Side-chain substitutions in a minibinder against the crz7 SAT domain

The target is the starter acyltransferase (SAT) domain of the non-reducing polyketide synthase crz7 from Cladonia metacorallifera: ILFGDQTVDPCPIIKQLYRQSRDFLTLEALFRQSYDAVRREIATLEYSDRALFPAFNSIQGLAERQAERHNEAVSTVLHCIAQLGLLLIYADQDDSLFNASPSRTYLVGLCTGMLPAAALAASSSTSQLLRLAPDVVLVALRLGLEANRRSAQIEASTESWASVVPGMAPQEQQAALAQFNDEFMIPTSKQAYISAESDSTATISGPPSTLVSLFSSSDSFRKARRIKLPITAAFH

The starting binder has 67 residues: GITVSEFLLAMLRMALSPGFKEAFRRFFARFREAREEGSFSLEEILRIFAKDYREEKRKERREARRS

Folding the sequences together gives this model.
Amino acid sequence: ILFGDQTVDPCPIIKQLYRQSRDFLTLEALFRQSYDAVRREIATLEYSDRALFPAFNSIQGLAERQAERHNEAVSTVLHCIAQLGLLLIYADQDDSLFNASPSRTYLVGLCTGMLPAAALAASSSTSQLLRLAPDVVLVALRLGLEANRRSAQIEASTESWASVVPGMAPQEQQAALAQFNDEFMIPTSKQAYISAESDSTATISGPPSTLVSLFSSSDSFRKARRIKLPITAAFH
Amino acid sequence: GITVSEFLLAMLRMALSPGFKEAFRRFFARFREAREEGSFSLEEILRIFAKDYREEKRKERREARRS
Repeated sequence: ILFGDQTVDPCPIIKQLYRQSRDFLTLEALFRQSYDAVRREIATLEYSDRALFPAFNSIQGLAERQAERHNEAVSTVLHCIAQLGLLLIYADQDDSLFNASPSRTYLVGLCTGMLPAAALAASSSTSQLLRLAPDVVLVALRLGLEANRRSAQIEASTESWASVVPGMAPQEQQAALAQFNDEFMIPTSKQAYISAESDSTATISGPPSTLVSLFSSSDSFRKARRIKLPITAAFH
Repeated sequence: GITVSEFLLAMLRMALSPGFKEAFRRFFARFREAREEGSFSLEEILRIFAKDYREEKRKERREARRS
């Protein structure tokens, strides 16, 4: 089983799960309990953190606000809820999910995908997973706040911190990034770097201003096609 | 301090080891306890999680030597 990464937009998934919750009491409970837990936790936050959250009256409402204006702490929460909802659906269809070995069953993507995987690992039944879910969501909220805080210390921006360049081999990207960082004397804390890599693709991360400079000033990247990812904080 | 990335990597290592169910149950229980006490430090919770993992691994090594 593959747990998703932050590059998949959780909002359409939340919308679909919300529709299904009308006929699936476990999903309805997930959304209600997650909403209550998140609202209660936000009320305990310092003003600077609390201000990151828009007004909302349901998890679906929060997802709608996120689609209008991206916020990394909200994104982390929504990803967690979406994955937990999908797990509850799968568990309803096949309860052997709780008996599987993590080395056989879990493929963990990146970052927040580990939280739903950990929740499944900690549970022996759908009831246990549902009871644990509010705690899992709150861990996601706190991780998202921490990632957002650290990124803001480097550069206060709501622009994308991650991009993919599909027409350039990962090794070529690595070499060109090293050249760019050195040539333009980018401070270590602000450098662009490969944050995720597969056989044929790589994700480039860094402060938005550094990424703008990379794609405008590097000989290799100036010619390249850039696909911005909806990630507004550095997780690595 | 401990970064979010270091925290998530520690969770991945635990997920791939024996005893993962109990380790994750302890983690979420400790997180809940810390929140209910009104004090919260992600760094402290991760430190406790790492300690539990090392203790579990130590127990496994002792049992393996006895067999």

The site is largely helical. Target residues M114, L115, A118, A121, A122, V139 and L143 form a nonpolar surface, with charged E41, D135 and R142 nearby. Structures and binding outcomes alike are computed, with nothing measured. Each trial makes one substitution in the baseline, the best design so far.

1. What does L to I at position 8 do? In the binder's first helix, L8 rests against target C111 and M114. The modelled interaction stays about the same, and the baseline keeps leucine. Isoleucine touches both residues too, suggesting that either nonpolar shape fits.

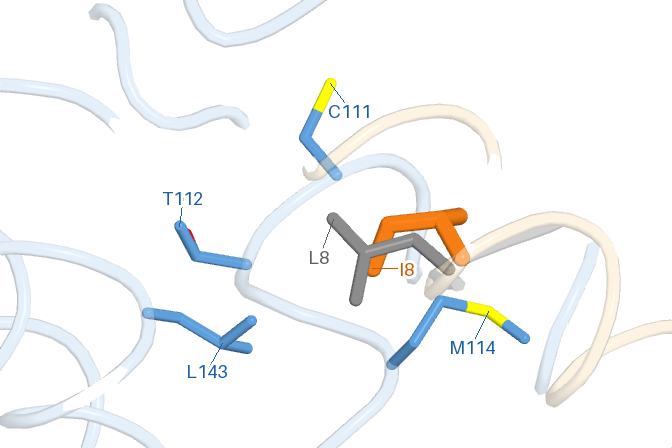
L to I at position 8, with the old side chain gray, the new one orange, and target C111, T112, M114 and L143 blue. Dashes in these pictures mark polar contacts in a single prediction; the text counts only contacts that most of the models share.

2. How does R to N at position 32 fare? From the second helix, R32 lies against target D135 and forms a salt bridge with it. The modelled interaction gets weaker, so arginine stays. The variant cannot be placed reliably on the target, but short, neutral asparagine presumably fails to replace the charge pairing.

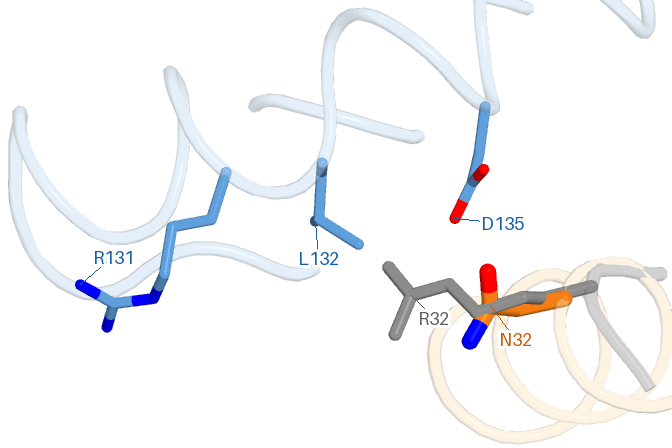
R to N at position 32, near target R131, L132 and D135.

3. What follows from A to Y at position 15? This first-helix alanine only grazes target P102. The modelled interaction changes little, and alanine remains. Tyrosine hydrogen-bonds to target T105 and meets V108, M114 and A121. Binder V4 and F28 lose contacts, however, which may offset the gains.

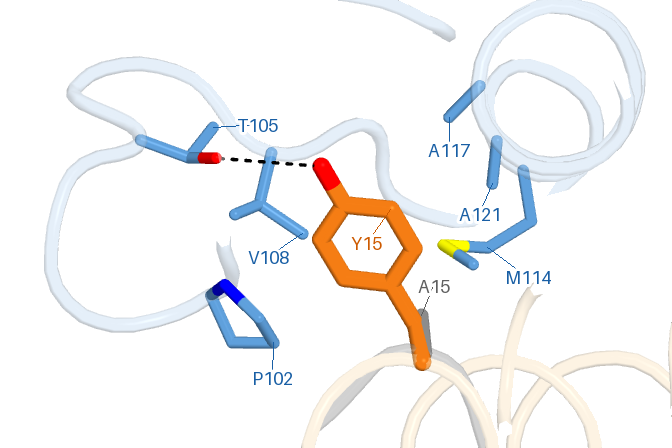
A to Y at position 15, among target P102, T105, V108, M114 and A121.

4. What about M to L at position 11? Also in the first helix, M11 presses on target M114 and L115. The substitution weakens the modelled interaction and is dropped. No dependable binding arrangement emerges, so a poor fit of leucine's forked end is only a possibility.

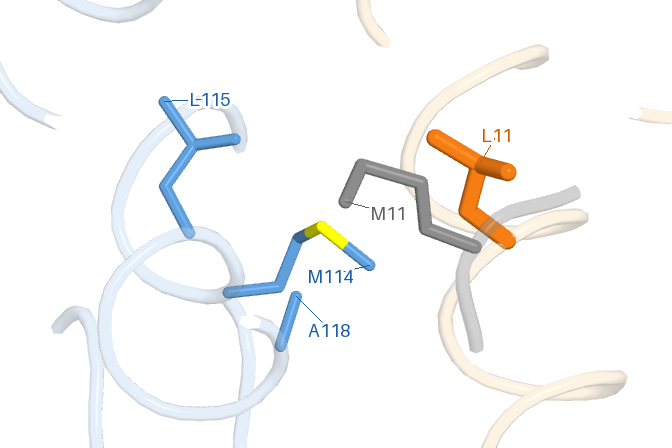
M to L at position 11, beside target M114, L115 and A118.

5. What happens with F to L at position 31? The second-helix ring touches target L138 and V139. The modelled interaction gets slightly stronger, and L31 enters the baseline. Leucine retains only target V139, while binder R32 gains a hydrogen bond to the backbone of target R131. The smaller side chain may let its neighbours settle better.

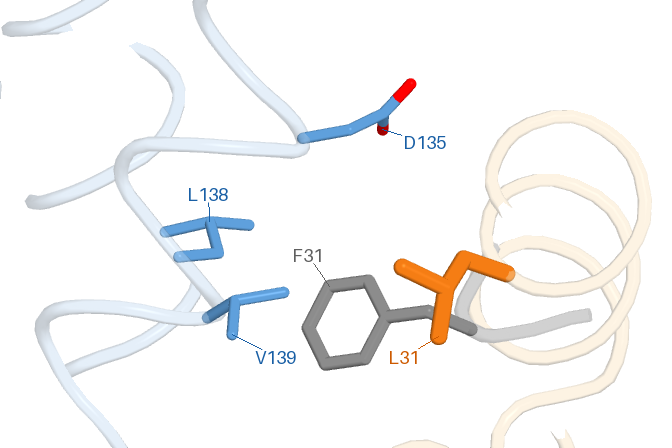
F to L at position 31, near target D135, L138 and V139.

6. How does M to I at position 11 compare? Methionine still contacts target M114 and L115. The modelled interaction holds roughly level, and M11 is retained. Isoleucine keeps only target M114. Its different branching might explain why it is tolerated where leucine is not, though the two trials have different baselines.

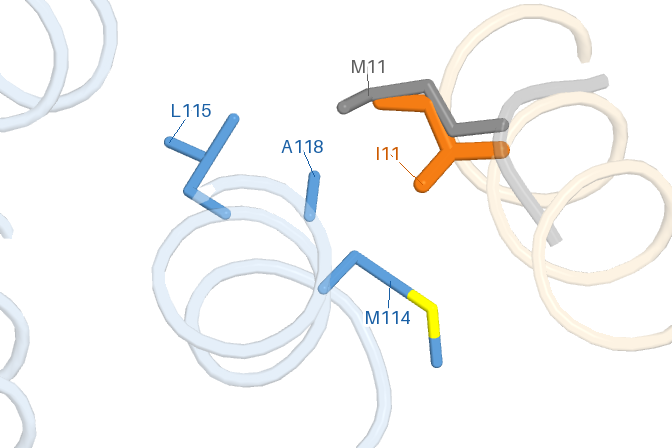
M to I at position 11, beside target M114, L115 and A118.

7. What comes of R to V at position 25? This second-helix arginine leans on target A122, hydrogen-bonding to that residue's backbone and to target S124. A stronger modelled interaction results, and V25 is carried forward. Valine keeps the A122 contact without either bond. A compact nonpolar group may suit the target's alanine better than a long, charged one.

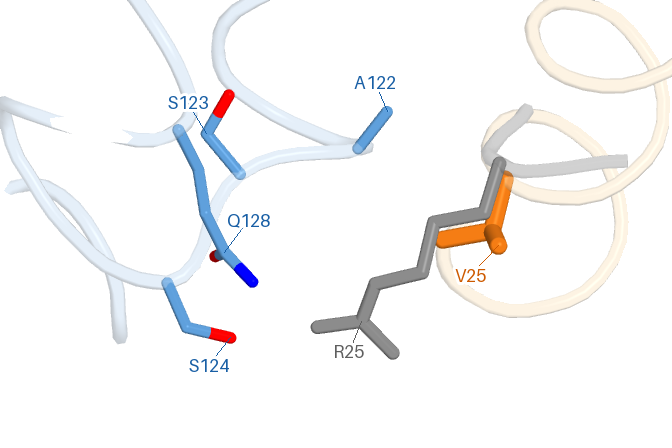
R to V at position 25, near target A122, S123 and S124.

8. What does S to E at position 5 bring? In the first helix, S5 just brushes target F235 and H236. There is no clear change in the modelled interaction, so serine stays. Glutamate forms a salt bridge with target R150, but binder F20 and L31 lose packing, perhaps cancelling the benefit.

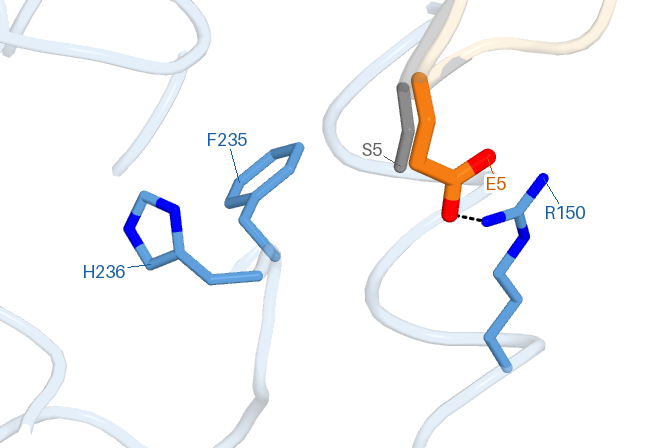
S to E at position 5, with target R150, F235 and H236.

9. How does L to Y at position 42 turn out? From the third helix, L42 contacts target R142 and E146. The modelled interaction gets much stronger, and Y42 joins the baseline. Tyrosine lies against target L143 and E146, while binder T3 gains contact with target H236, and binder V4 with target E146 and F235. The broad ring may suit this partly polar patch and help seat the binder's N-terminal end.

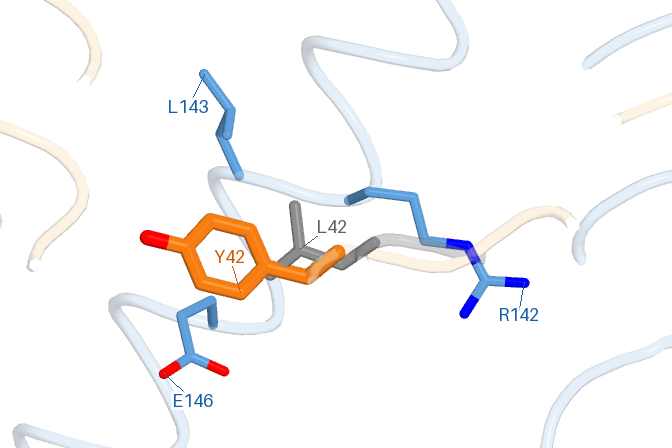
L to Y at position 42, beside target R142, L143 and E146.

10. What is the effect of F to V at position 20? This second-helix ring sits against target P102 and A121. The modelled interaction becomes much weaker, and phenylalanine is kept. Valine makes no lasting contact with the target, probably because it is too short to reach this nonpolar patch.

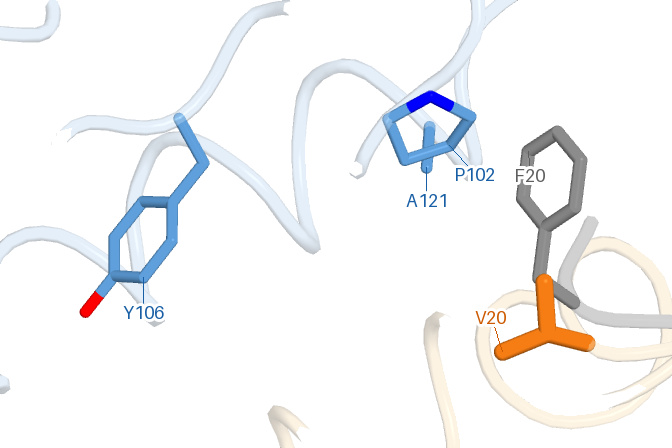
F to V at position 20, near target P102, Y106 and A121.

11. Where does L to A at position 12 lead? In the first helix, L12 touches target M114. The modelled interaction is about as strong as before, and the baseline stands. Alanine meets target L107 instead, and binder L16 picks up target R104 and L107. Leucine's bulk seems dispensable here.

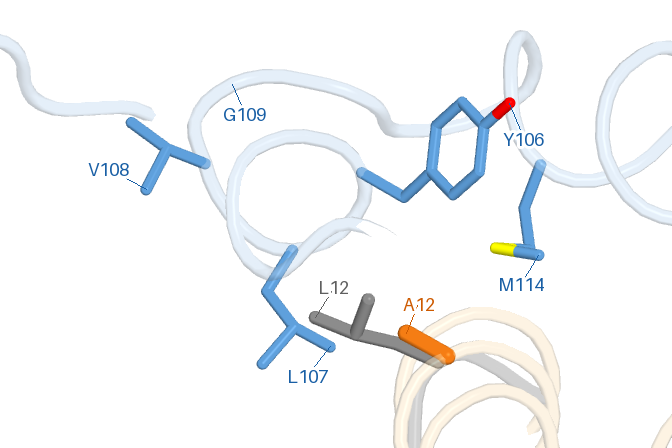
L to A at position 12, with target Y106, L107 and M114.

12. And L to I at position 12? The substitution again replaces the leucine resting on target M114. It makes the modelled interaction much weaker and is set aside. Isoleucine touches target L107 and M114, so its own contacts do not explain the drop. Branching next to the backbone may shift the helix, since binder T3, V4 and A15 lose contact with target H236, F235 and Y106, respectively.

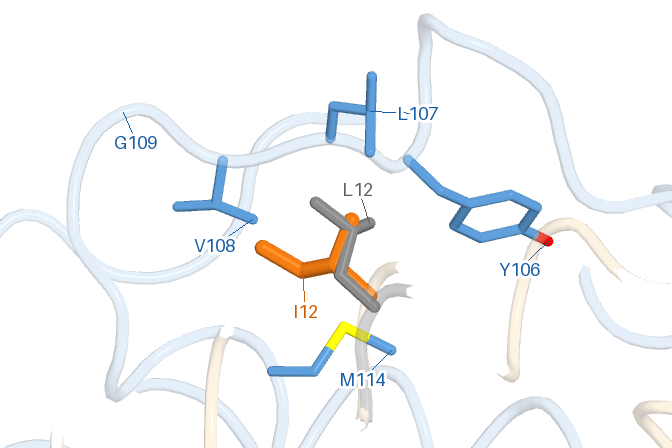
L to I at position 12, with target Y106, L107 and M114.

13. What results from F to N at position 40? From a binder loop, F40 now spans target E41, L138, V139 and R142. The modelled interaction gets far weaker, so F40 remains. Asparagine makes only a backbone hydrogen bond with target R142. That is probably poor compensation for a ring covering both nonpolar side chains and the carbon stems of charged ones.

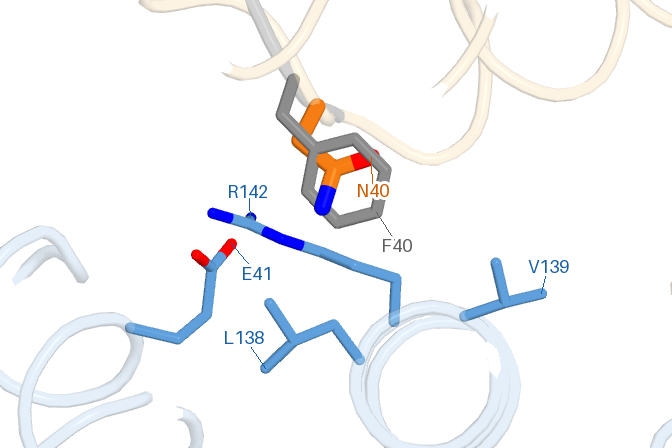
F to N at position 40, among target E41, L138, V139 and R142.

14. How does F to M at position 24 play out? In the second helix, F24 covers target A118, A121 and A122. The modelled interaction hardly moves, and the baseline keeps its ring. Methionine still reaches target A118 and A122, suggesting that nonpolar bulk matters more here than aromaticity.

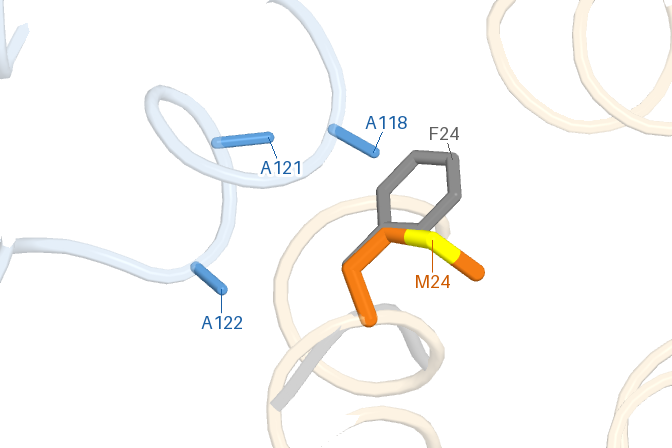
F to M at position 24, beside target A118, A121 and A122.

15. What does K to R at position 21 do? This second-helix lysine hydrogen-bonds to the target backbone at A121 and S123. The modelled interaction is essentially unchanged, leaving lysine in place. Arginine keeps those bonds and adds one to the backbone of target F98, while binder F24 loses some packing. Either long, positive donor appears adequate.

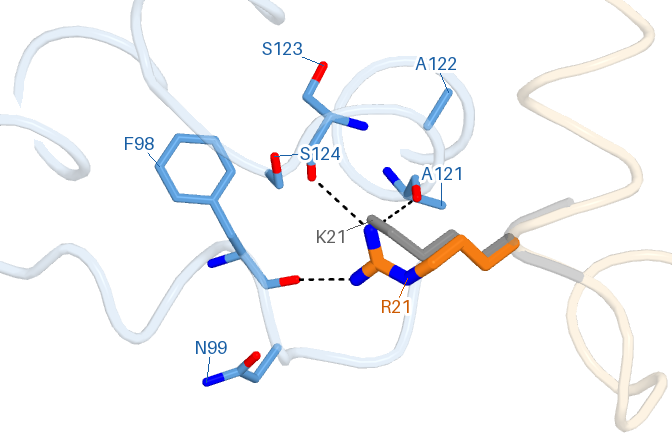
K to R at position 21, near target F98, A121 and S123.

The best design combines F to L at position 31, R to V at position 25 and L to Y at position 42, and its modelled interaction is much stronger than the starting binder's: GITVSEFLLAMLRMALSPGFKEAFVRFFARLREAREEGSFSYEEILRIFAKDYREEKRKERREARRS

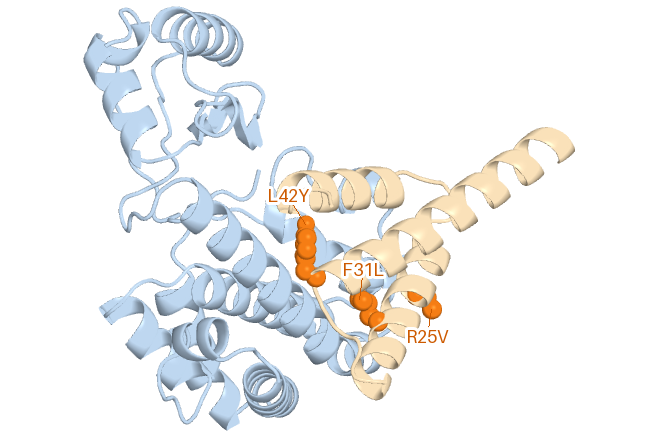
The final complex, with the target pale blue, the binder pale orange, and side chains that differ from the start as orange spheres.

The predictions favor a binder that covers this target's nonpolar surface with large side chains. Binder F20, F40 and Y42 are the clearest cases, each faring much better than the smaller residue compared with it. Between them, binder position 24 accepts phenylalanine or methionine, while compact valine is preferred to arginine at 25 and leucine has a slight edge at 31. Binder V4, F7 and F28 also line the interface, though no trial tests them.

Along the binder's first helix, the preferred shape depends on position: isoleucine is tolerated at 8 and 11, but isoleucine at 12 and leucine at 11 are best avoided. Among polar contacts, the predictions favor keeping binder R32 opposite target D135, and accept lysine or arginine at binder position 21. They argue against valine at 20 and asparagine at 32 or 40, and they give no clear reward for the extra contacts of binder E5 or Y15, which come with packing lost elsewhere.